Designing a minibinder against a bacterial polymerase beta nucleotidyltransferase domain-containing protein

The surface covered by this binder runs from charged strands and loops to a group of helices rich in aromatic and aliphatic side chains. It belongs to a bacterial polymerase beta nucleotidyltransferase domain-containing protein, and the binder is an 87-residue minibinder with three helices.

Target sequence: MKIKKYLINNDEKDKILESIKCILNSMPEIIFAYVHGSFLEPKGFGDIDIAVYLKDENFSDKIINYEIELEIKLEEKLKYPVDVRVLNFAPLSFQYQTIKSGILLVEKDGDRRVEFQTRTLDFYFDFAPFRKQYLKEVLRLGD

Starting binder sequence: MRKALRTALKDYFYGVEMLAIFYIEQSDDPDIVAYAKELLAEAEEKREIALAEFDNAPDSELEAIVEKFRKWAANRAEAFMDFVDSR

Here is the predicted structure of the unmutated complex.
């Protein structure tokens, strides 16, 4: 079983991040975004993980298509595999991990970004009374 | 589809990892914290293995792979919560 990993220096990583920032800034529906995952680590990465928060939250039926289309757009420019995730309706676990370990790359609306971060942290710190319900939903217990 | 299944697979692990992190940071019971640290390390390692297995598999095998790791995640989360509830 092969795991494809890319190992590039920090200068090249910085150029990649600037390219992503330019592309995402040009897209008016994206109001903030993070890079996260193994791209941020020195030991290599298999893909570039990008999390985006969208202005219009009425995408539930088309979120997967939006993510795939943005992946294709970014991959064509960057020549590396890209994984895009929309934050708006992602599970708390993903939202929290993005805030905890990701790097803010684009911030077009600081008030909305702070509101998202505050709400996510509030839910995280209040997690104990809801832990079983949350696990039931995320892990599909009873299926 | 491959994208949706891959996202689901990652989310099962992120759920276990957040559960572990929460108790590492918020519990004052050293036995709970120790268990949570072991759970976190195991989940992080297993996620990398699971994604590698997923990414190298044909589409026909993906649902079985995802279900296998969902069951692993569910069993581990339940065992941990049973331990927490017993304290």
């Amino acid at each position: 079983m092969k795991i494809k990993k890319y190992l590039i220096n920090n200068d090249e990583k910085d150029k990649i991040l600037e390219s992503i920032k330019c592309i995402l800034n040009s897209m008016p529906e994206i109001i903030f975004a993070y890079v996260h995952g193994s791209f941020l680590e020195p030991k290599g990465f298999g893909d570039i993980d990008i999390a985006v928060y969208l202005k219009d939250e009425n995408f539930s039926d088309k979120i997967i298509n939006y993510e795939i289309e943005l992946e294709i757009k970014l991959e064509e420019k960057l020549k590396y595999p890209v994984d895009v995730r929309v934050l708006n309706f992602a599970p708390l676990s993903f939202q929290y991990q993005t805030i905890k370990s990701g790097i803010l790359l684009v911030e077009k609306d600081g008030d909305r970004r702070v509101e998202f971060q505050t709400r996510t942290l509030d839910f995280y710190f209040d997690f104990a009374p809801f832990r079983k319900q949350y696990l039931k939903e995320v892990l599909r217990l009873g299926d | 589809m491959r994208k949706a299944l891959r996202t689901a697979l990652k989310d099962y692990f992120y759920g276990v990892e957040m559960l572990a992190i929460f108790y590492i940071e918020q519990s004052d019971d050293p036995d709970i914290v120790a268990y949570a640290k072991e759970l976190l390390a195991e989940a992080e390692e297993k996620r990398e293995i699971a994604l590698a297995e997923f990414d190298n598999a044909p589409d026909s095998e993906l649902e079985a792979i995802v279900e296998k790791f969902r069951k692993w995640a569910a069993n581990r989360a339940e065992a941990f919560m049973d331990f927490v509830d017993s304290r």

The binder's first helix makes most of the contacts, running from the target's acidic Glu71 and Asp83 to its aromatic Tyr124 and Phe127. The second helix lies by the target's N-terminus, and the third meets the stretch from Arg131 to Arg140. All structures and effects on binding described here come from computation, not experiment. Each variant is made from the working design, the best one so far, and compared with it.

1. Lys10Tyr with Glu53Pro: predicted binding deteriorates sharply versus the working design. The binder's Lys10 forms a salt bridge with the target's Asp83, while its Glu53 only grazes the target's Met1. The variant cannot be placed reliably on the target, so its contacts are unknown. Tyrosine removes a positive charge and proline tends to disrupt a helix, so either could be responsible.

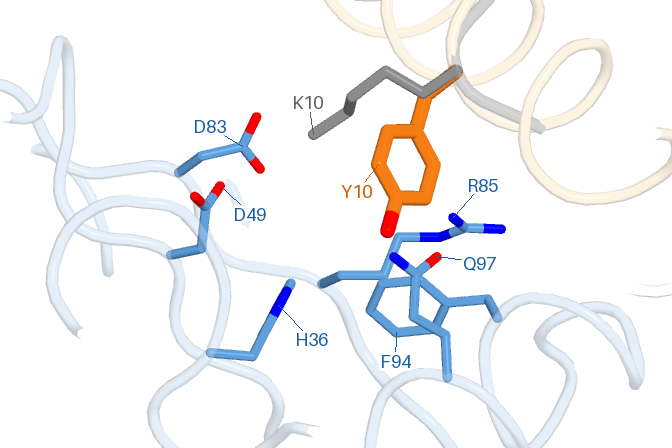
Lys10Tyr laid onto the earlier design's pose near target Asp49, Asp83 and Arg85, with the old side chain gray, the new one orange and target residues blue. The close-ups each come from a single predicted structure, whose polar contacts are dashed; the text counts only contacts that most of the models share.

2. The Asp11Phe and Tyr14His variant looks, in the model, like a far worse binder than the working design. In the first helix, Asp11 pairs with the target's Arg85 and touches Pro91, while Tyr14 rests against the target's Ser93, Phe94 and Gln97. No trustworthy pose emerges for the variant. Losing a charge pair and shrinking an aromatic ring are both plausible causes.

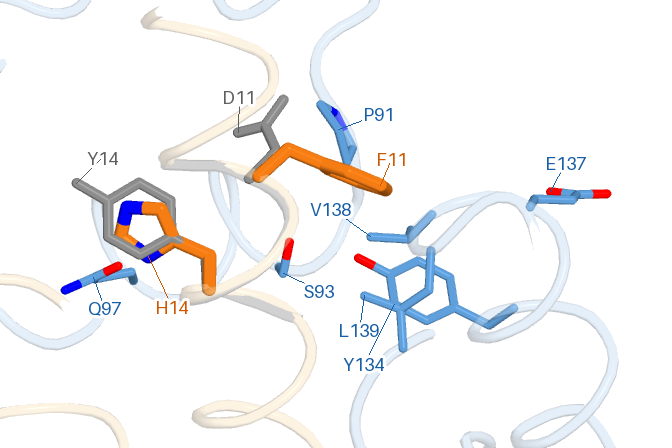
Asp11Phe and Tyr14His laid onto the earlier design's pose, with target Pro91, Ser93 and Gln97 among the residues drawn.

3. Per the model, Phe22Val with Asp85Leu probably impairs recognition of the target severely. The binder's Phe22 nestles among the target's Tyr124, Phe127 and Ala128, and the smaller valine no longer reaches Ala128. In the third helix, Asp85 forms salt bridges with the target's Arg131 and Lys132, whereas leucine finds no lasting partner. Packing and charge pairing are reduced together, so their shares of the loss are unknown.

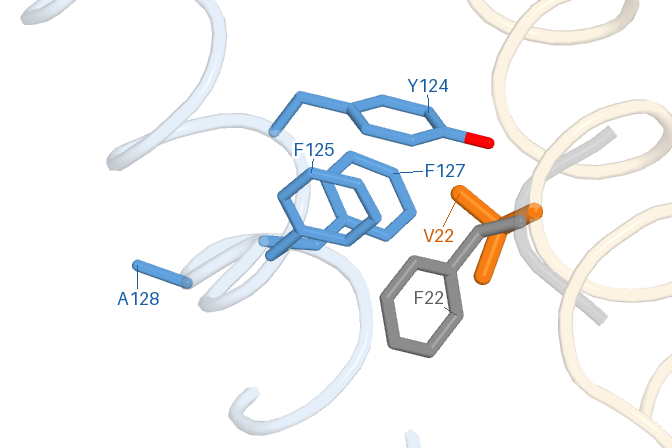
Phe22Val beside target Tyr124, Phe125, Phe127 and Ala128.

4. Put simply, Asn56Asp is predicted to leave this binder sticking about as tightly as before. Asn56, in the second helix, touches the target's Met1 and hydrogen-bonds to the backbone of its Lys2. Aspartate only brushes Lys2, which suggests that these contacts with the target's flexible-looking end contribute little. The substitution is not kept.

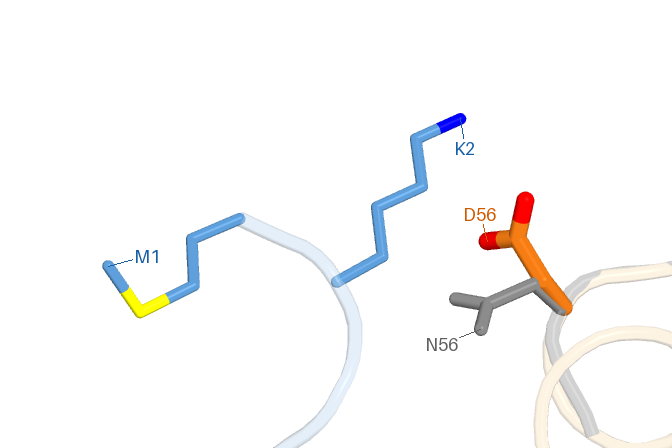
Asn56Asp beside target Met1 and Lys2.

5. If we introduce Arg6Met and Tyr14Thr, we can expect much looser binding. The binder's Arg6 forms salt bridges with the target's Asp47 and Asp83, which neutral methionine cannot do. Threonine is also much smaller than the tyrosine lying against the target's Ser93, Phe94 and Gln97. The variant's placement is too uncertain to show which loss matters more.

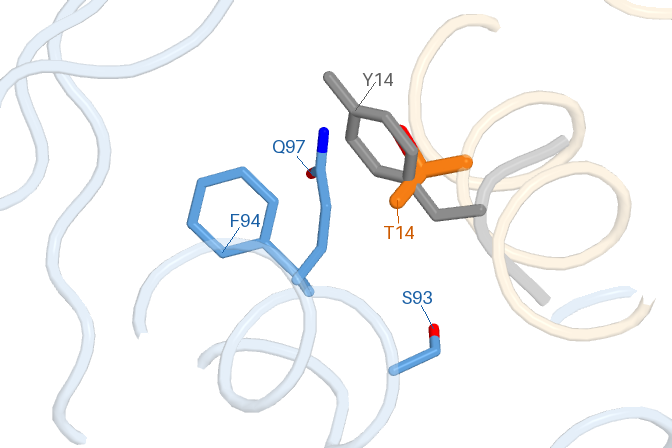
Tyr14Thr with target Ser93, Phe94 and Gln97.

6. Glu25Met with Glu67Asp: computed binding falls far below that of the working design. The binder's Glu25 pairs with the target's Lys100 and hydrogen-bonds to Tyr124, while methionine merely skims the target's Tyr96 and Tyr124. In the binder's third helix, Glu67 pairs with the target's Arg140. Aspartate keeps the charge but loses the contact, presumably because it is shorter. Either loss could contribute.

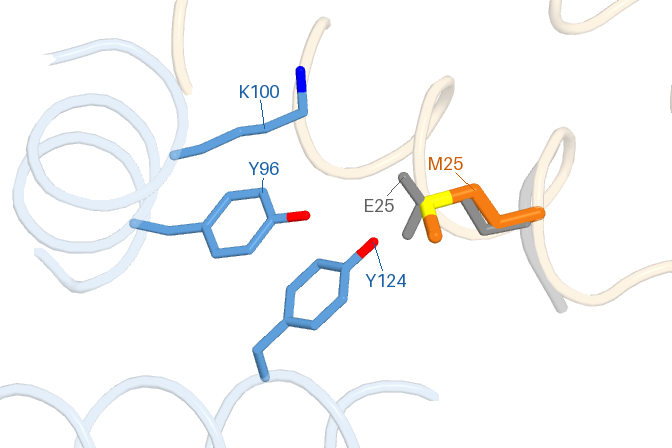
Glu25Met near target Tyr96, Lys100 and Tyr124.

7. The Gln26Met and Arg87Gln variant looks like a better binder than the working design in the prediction. The binder's Gln26 hardly reaches the target's Phe125, but methionine settles against the ring, a good match for a flexible, nonpolar side chain. Binder position 87 has no persistent target contact with either residue. The binder's Met81 also gains contact with the target's Lys132. The new packing is a plausible explanation, although neither substitution is tested alone. Both are carried forward in the new working design.

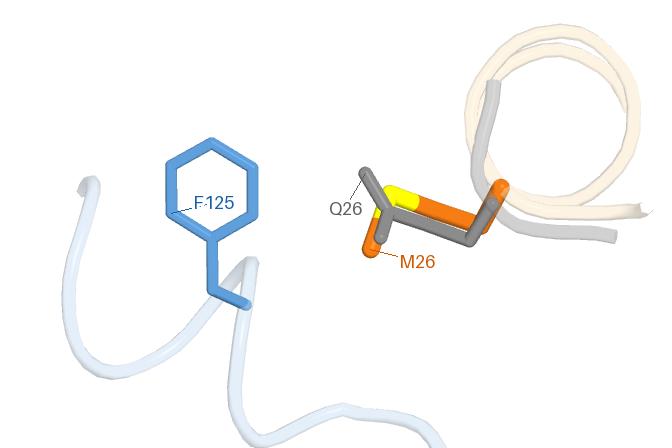
Gln26Met beside target Phe125.

8. Per the model, Tyr23Leu probably weakens recognition of the target. The binder's Tyr23 lies against the target's Arg131 and hydrogen-bonds to it. Leucine, with neither ring nor hydroxyl, keeps no stable contact, and the binder's Glu25 also loses a hydrogen bond to the target's Tyr96. Being hydrophobic is apparently not enough at this position.

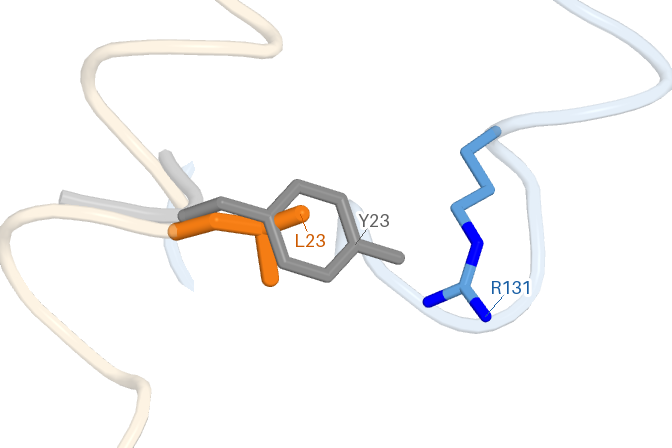
Tyr23Leu beside target Arg131.

9. Put simply, Ala4Leu with Phe22Glu should, by the calculation, make this binder stick much less tightly. Binder position 4 only grazes the target's Ile64, whether it holds alanine or leucine. Glutamate at position 22 leaves the target's Tyr124, Phe127 and Ala128 to form a salt bridge with Arg131, and the binder's Tyr23 loses its own hold on that arginine. The new charge pair may be poor compensation, though this variant cannot separate the substitutions.

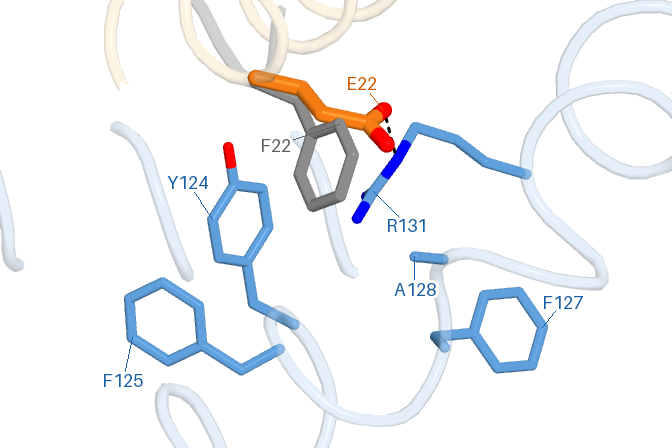
Phe22Glu among target Tyr124, Phe125, Phe127, Ala128 and Arg131.

10. If we introduce Tyr12Asn and Arg70Asn, the model shows much looser binding. The binder's Tyr12 covers the target's Val138 and Leu139, and asparagine retains only Leu139. Arg70, in the third helix, lies along the target's Leu139 and Arg140 and hydrogen-bonds to the Leu139 backbone, whereas asparagine makes only glancing contact. Removing the repulsion between the arginines apparently does not make up for shortening both side chains.

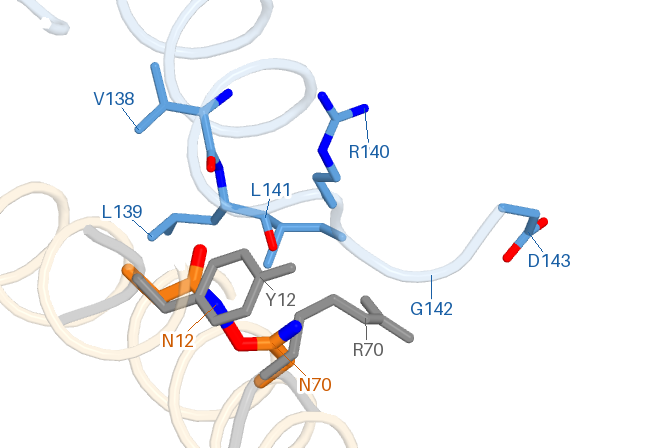
Tyr12Asn and Arg70Asn near target Val138, Leu139, Arg140 and Leu141.

11. Ala73Gly with Asp85Asn: predicted binding deteriorates versus the working design. Binder position 73 stays in faint contact with the target's Leu139. Asparagine at position 85 resembles aspartate in shape but lacks its charge, and the salt bridges to the target's Arg131 and Lys132 disappear. That fits the outcome, but glycine may also destabilize the third helix.

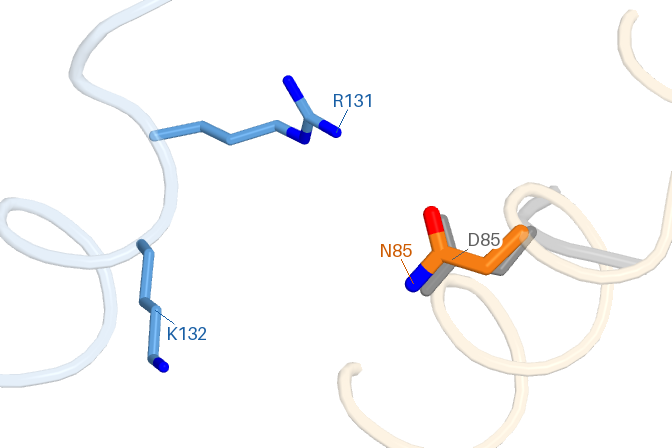
Asp85Asn beside target Arg131 and Lys132.

12. The Ala77Val variant is modelled as neither a better nor a worse binder than the working design. In the third helix, Ala77 just reaches the target's Leu139, while valine sits against Leu135. The binder's Tyr12 and Val16 gain contact with the target's Tyr134, but its Met18 and Leu19 lose contact with Tyr134 and Leu135, respectively. The extra bulk seems to redistribute packing without a net gain, and alanine stays.

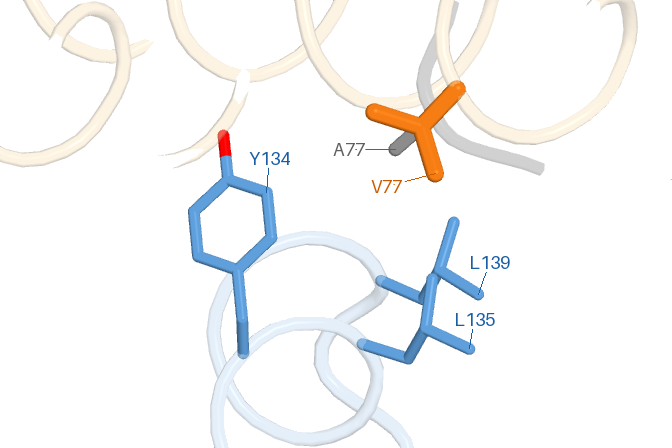
Ala77Val near target Tyr134, Leu135 and Leu139.

13. Per the model, Phe22Glu alone probably impairs recognition of the target. The glutamate still touches the target's Phe127 and pairs with Arg131, but gives up Tyr124 and Ala128. Meanwhile, the binder's Asp85 loses its salt bridge to Arg131, so nonpolar packing appears to be sacrificed just to swap that arginine's partner. The drop is smaller than in variant 9, suggesting that Ala4Leu adds a cost there, which its own contacts do not explain.

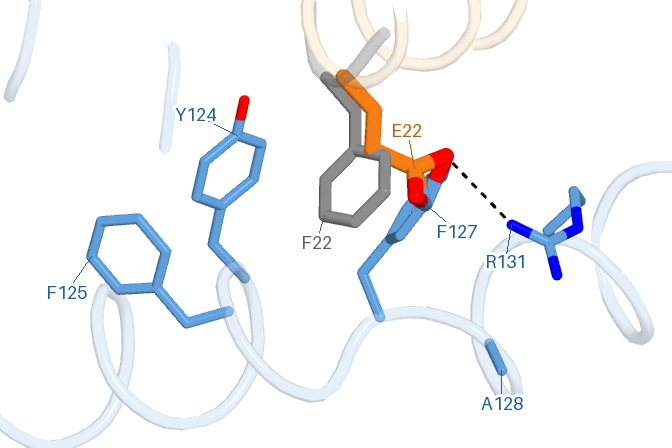
Phe22Glu with target Tyr124, Phe125, Phe127, Ala128 and Arg131.

14. Put simply, Phe22Met is expected to make this binder stick less tightly. Methionine retains phenylalanine's contacts with the target's Tyr124, Phe127 and Ala128 and even reaches Arg131, so lost partners cannot explain the result. Together with the valine and glutamate variants, this suggests that a flat, rigid aromatic ring fits the patch especially well.

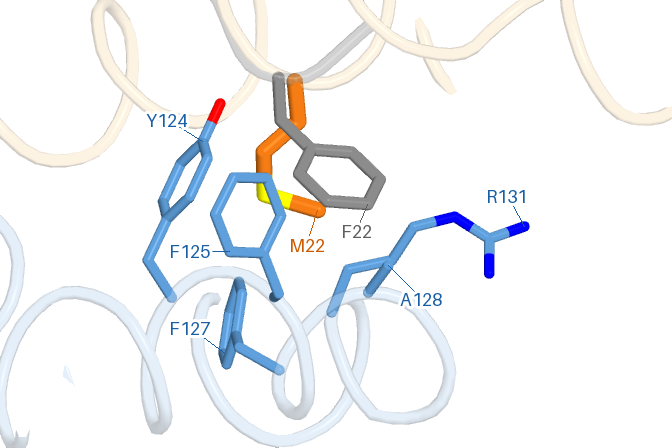
Phe22Met among target Tyr124, Phe125, Phe127, Ala128 and Arg131.

15. If we introduce Lys3Leu, the prediction is far looser binding. The binder's Lys3 runs along the target's Ile64, Glu67 and Ile68, forms salt bridges with Glu71 and Asp83, and hydrogen-bonds to the Val84 backbone. With leucine, the model finds no dependable arrangement of the complex. Leucine could supply some of the packing, but the site seems to need lysine's reach and charged tip.

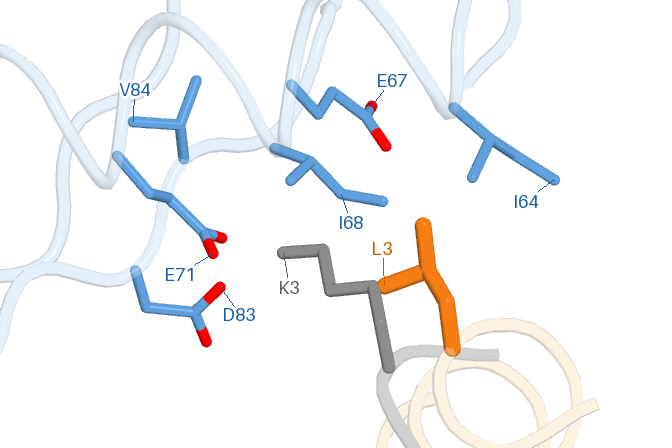
Lys3Leu with target Ile64, Glu67, Ile68, Glu71, Asp83 and Val84.

16. Gly15Asp: predicted binding improves over the working design. Gly15, midway along the first helix, has no side chain and scarcely meets the target's Ser93, Leu135 and Val138. Aspartate hydrogen-bonds to the target's Ser93 and Tyr134 and rests against Val138, apparently filling a gap where hydroxyl groups can satisfy its carboxylate. This seems to outweigh the contacts lost between binder Tyr12 and target Val138, and between binder Glu25 and target Tyr96. The substitution joins the working design.

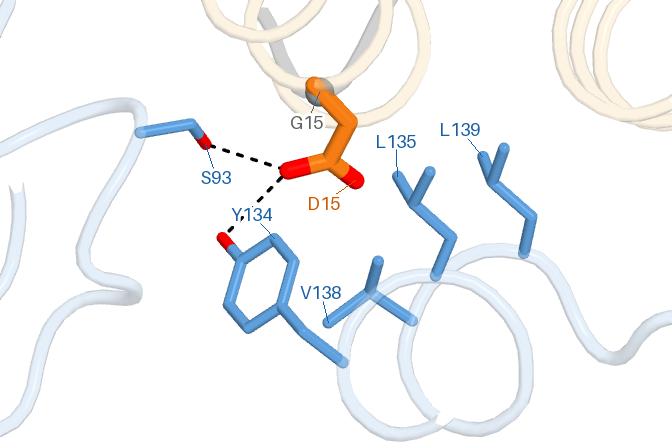
Gly15Asp among target Ser93, Tyr134, Leu135, Val138 and Leu139.

17. The Asp11Glu variant looks, computationally, like a much worse binder than the working design. Glutamate preserves the salt bridge to the target's Arg85 and adds contact with Pro91, so the local contacts do not explain the drop. Farther along, however, the binder's Leu19 and Phe22 leave the target's Phe127 for Arg131, and Phe22 also loses Phe125. The longer side chain may nudge the first helix out of its best fit.

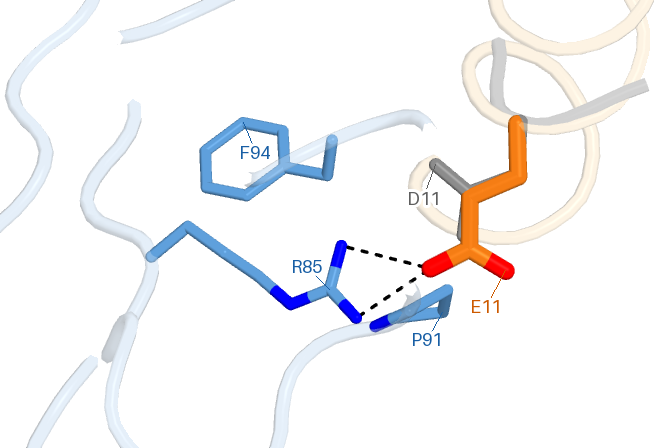
Asp11Glu near target Arg85, Pro91 and Phe94.

18. Per the model, Tyr14Glu with Leu19Ile probably impairs recognition of the target severely. Glutamate at binder position 14 keeps contact with the target's Gln97 but loses Ser93 and Phe94, while isoleucine retains leucine's partners, the target's Phe127 and Leu135. The binder's Met18, Ile21 and Phe22 also shed contacts. Loss of the ring is the more obvious suspect, but isoleucine's different branching cannot be excluded.

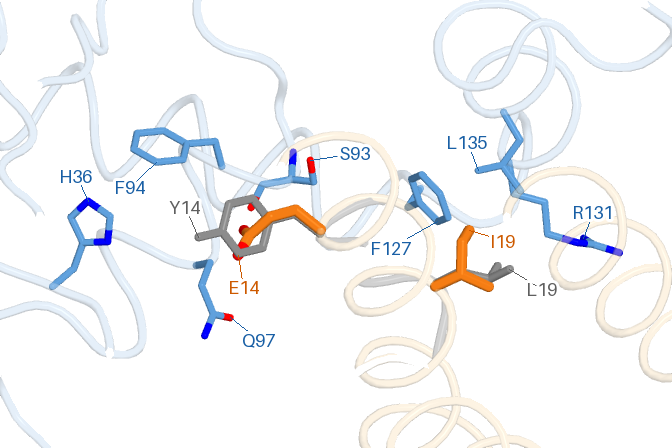
Tyr14Glu and Leu19Ile near target Ser93, Phe94, Gln97, Phe127 and Leu135.

The best design overall is variant 16, which carries Gly15Asp, Gln26Met and Arg87Gln. It is predicted to bind better than the starting design, and its interface is modelled with confidence.

Final binder sequence: MRKALRTALKDYFYDVEMLAIFYIEMSDDPDIVAYAKELLAEAEEKREIALAEFDNAPDSELEAIVEKFRKWAANRAEAFMDFVDSQ

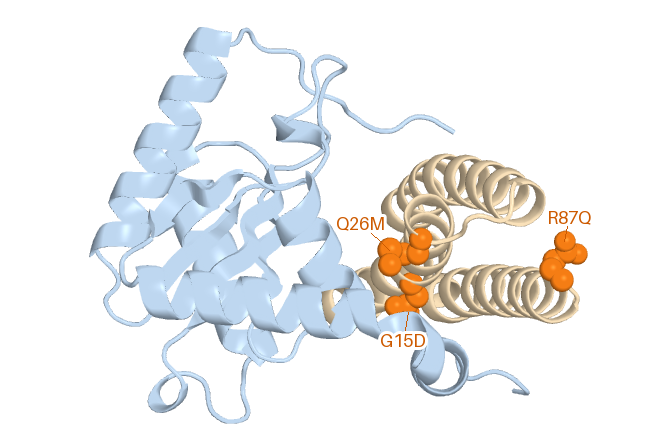
The whole final complex, with the target pale blue, the binder pale orange and the side chains that differ from the start as orange spheres.

For this target, the predictions favor a first helix that begins with long, positively charged side chains facing the target's Asp47, Asp49, Glu71 and Asp83. The evidence is clearest for binder Lys3, since Arg6 and Lys10 are changed only in pairs. They also favor short acids at binder position 11, opposite the target's Arg85, and at position 15, by its Ser93 and Tyr134. Farther along, they favor phenylalanine at 22 against the target's aromatic patch and tyrosine at 23 against its Arg131.

Paired substitutions give more tentative support to binder Tyr14, to Met26 against the target's Phe125, to Tyr12 and Arg70 near its Leu139, and to acids at 25, 67 and 85 facing its basic residues. Binder Met18 makes broad nonpolar contact but is untested, while positions 56 and 77 tolerate the modest changes tried. On these predictions, the changes to avoid are neutralizing paired charges, replacing the interface's aromatic rings and lengthening Asp11, even when the new side chain seems to keep the same partners.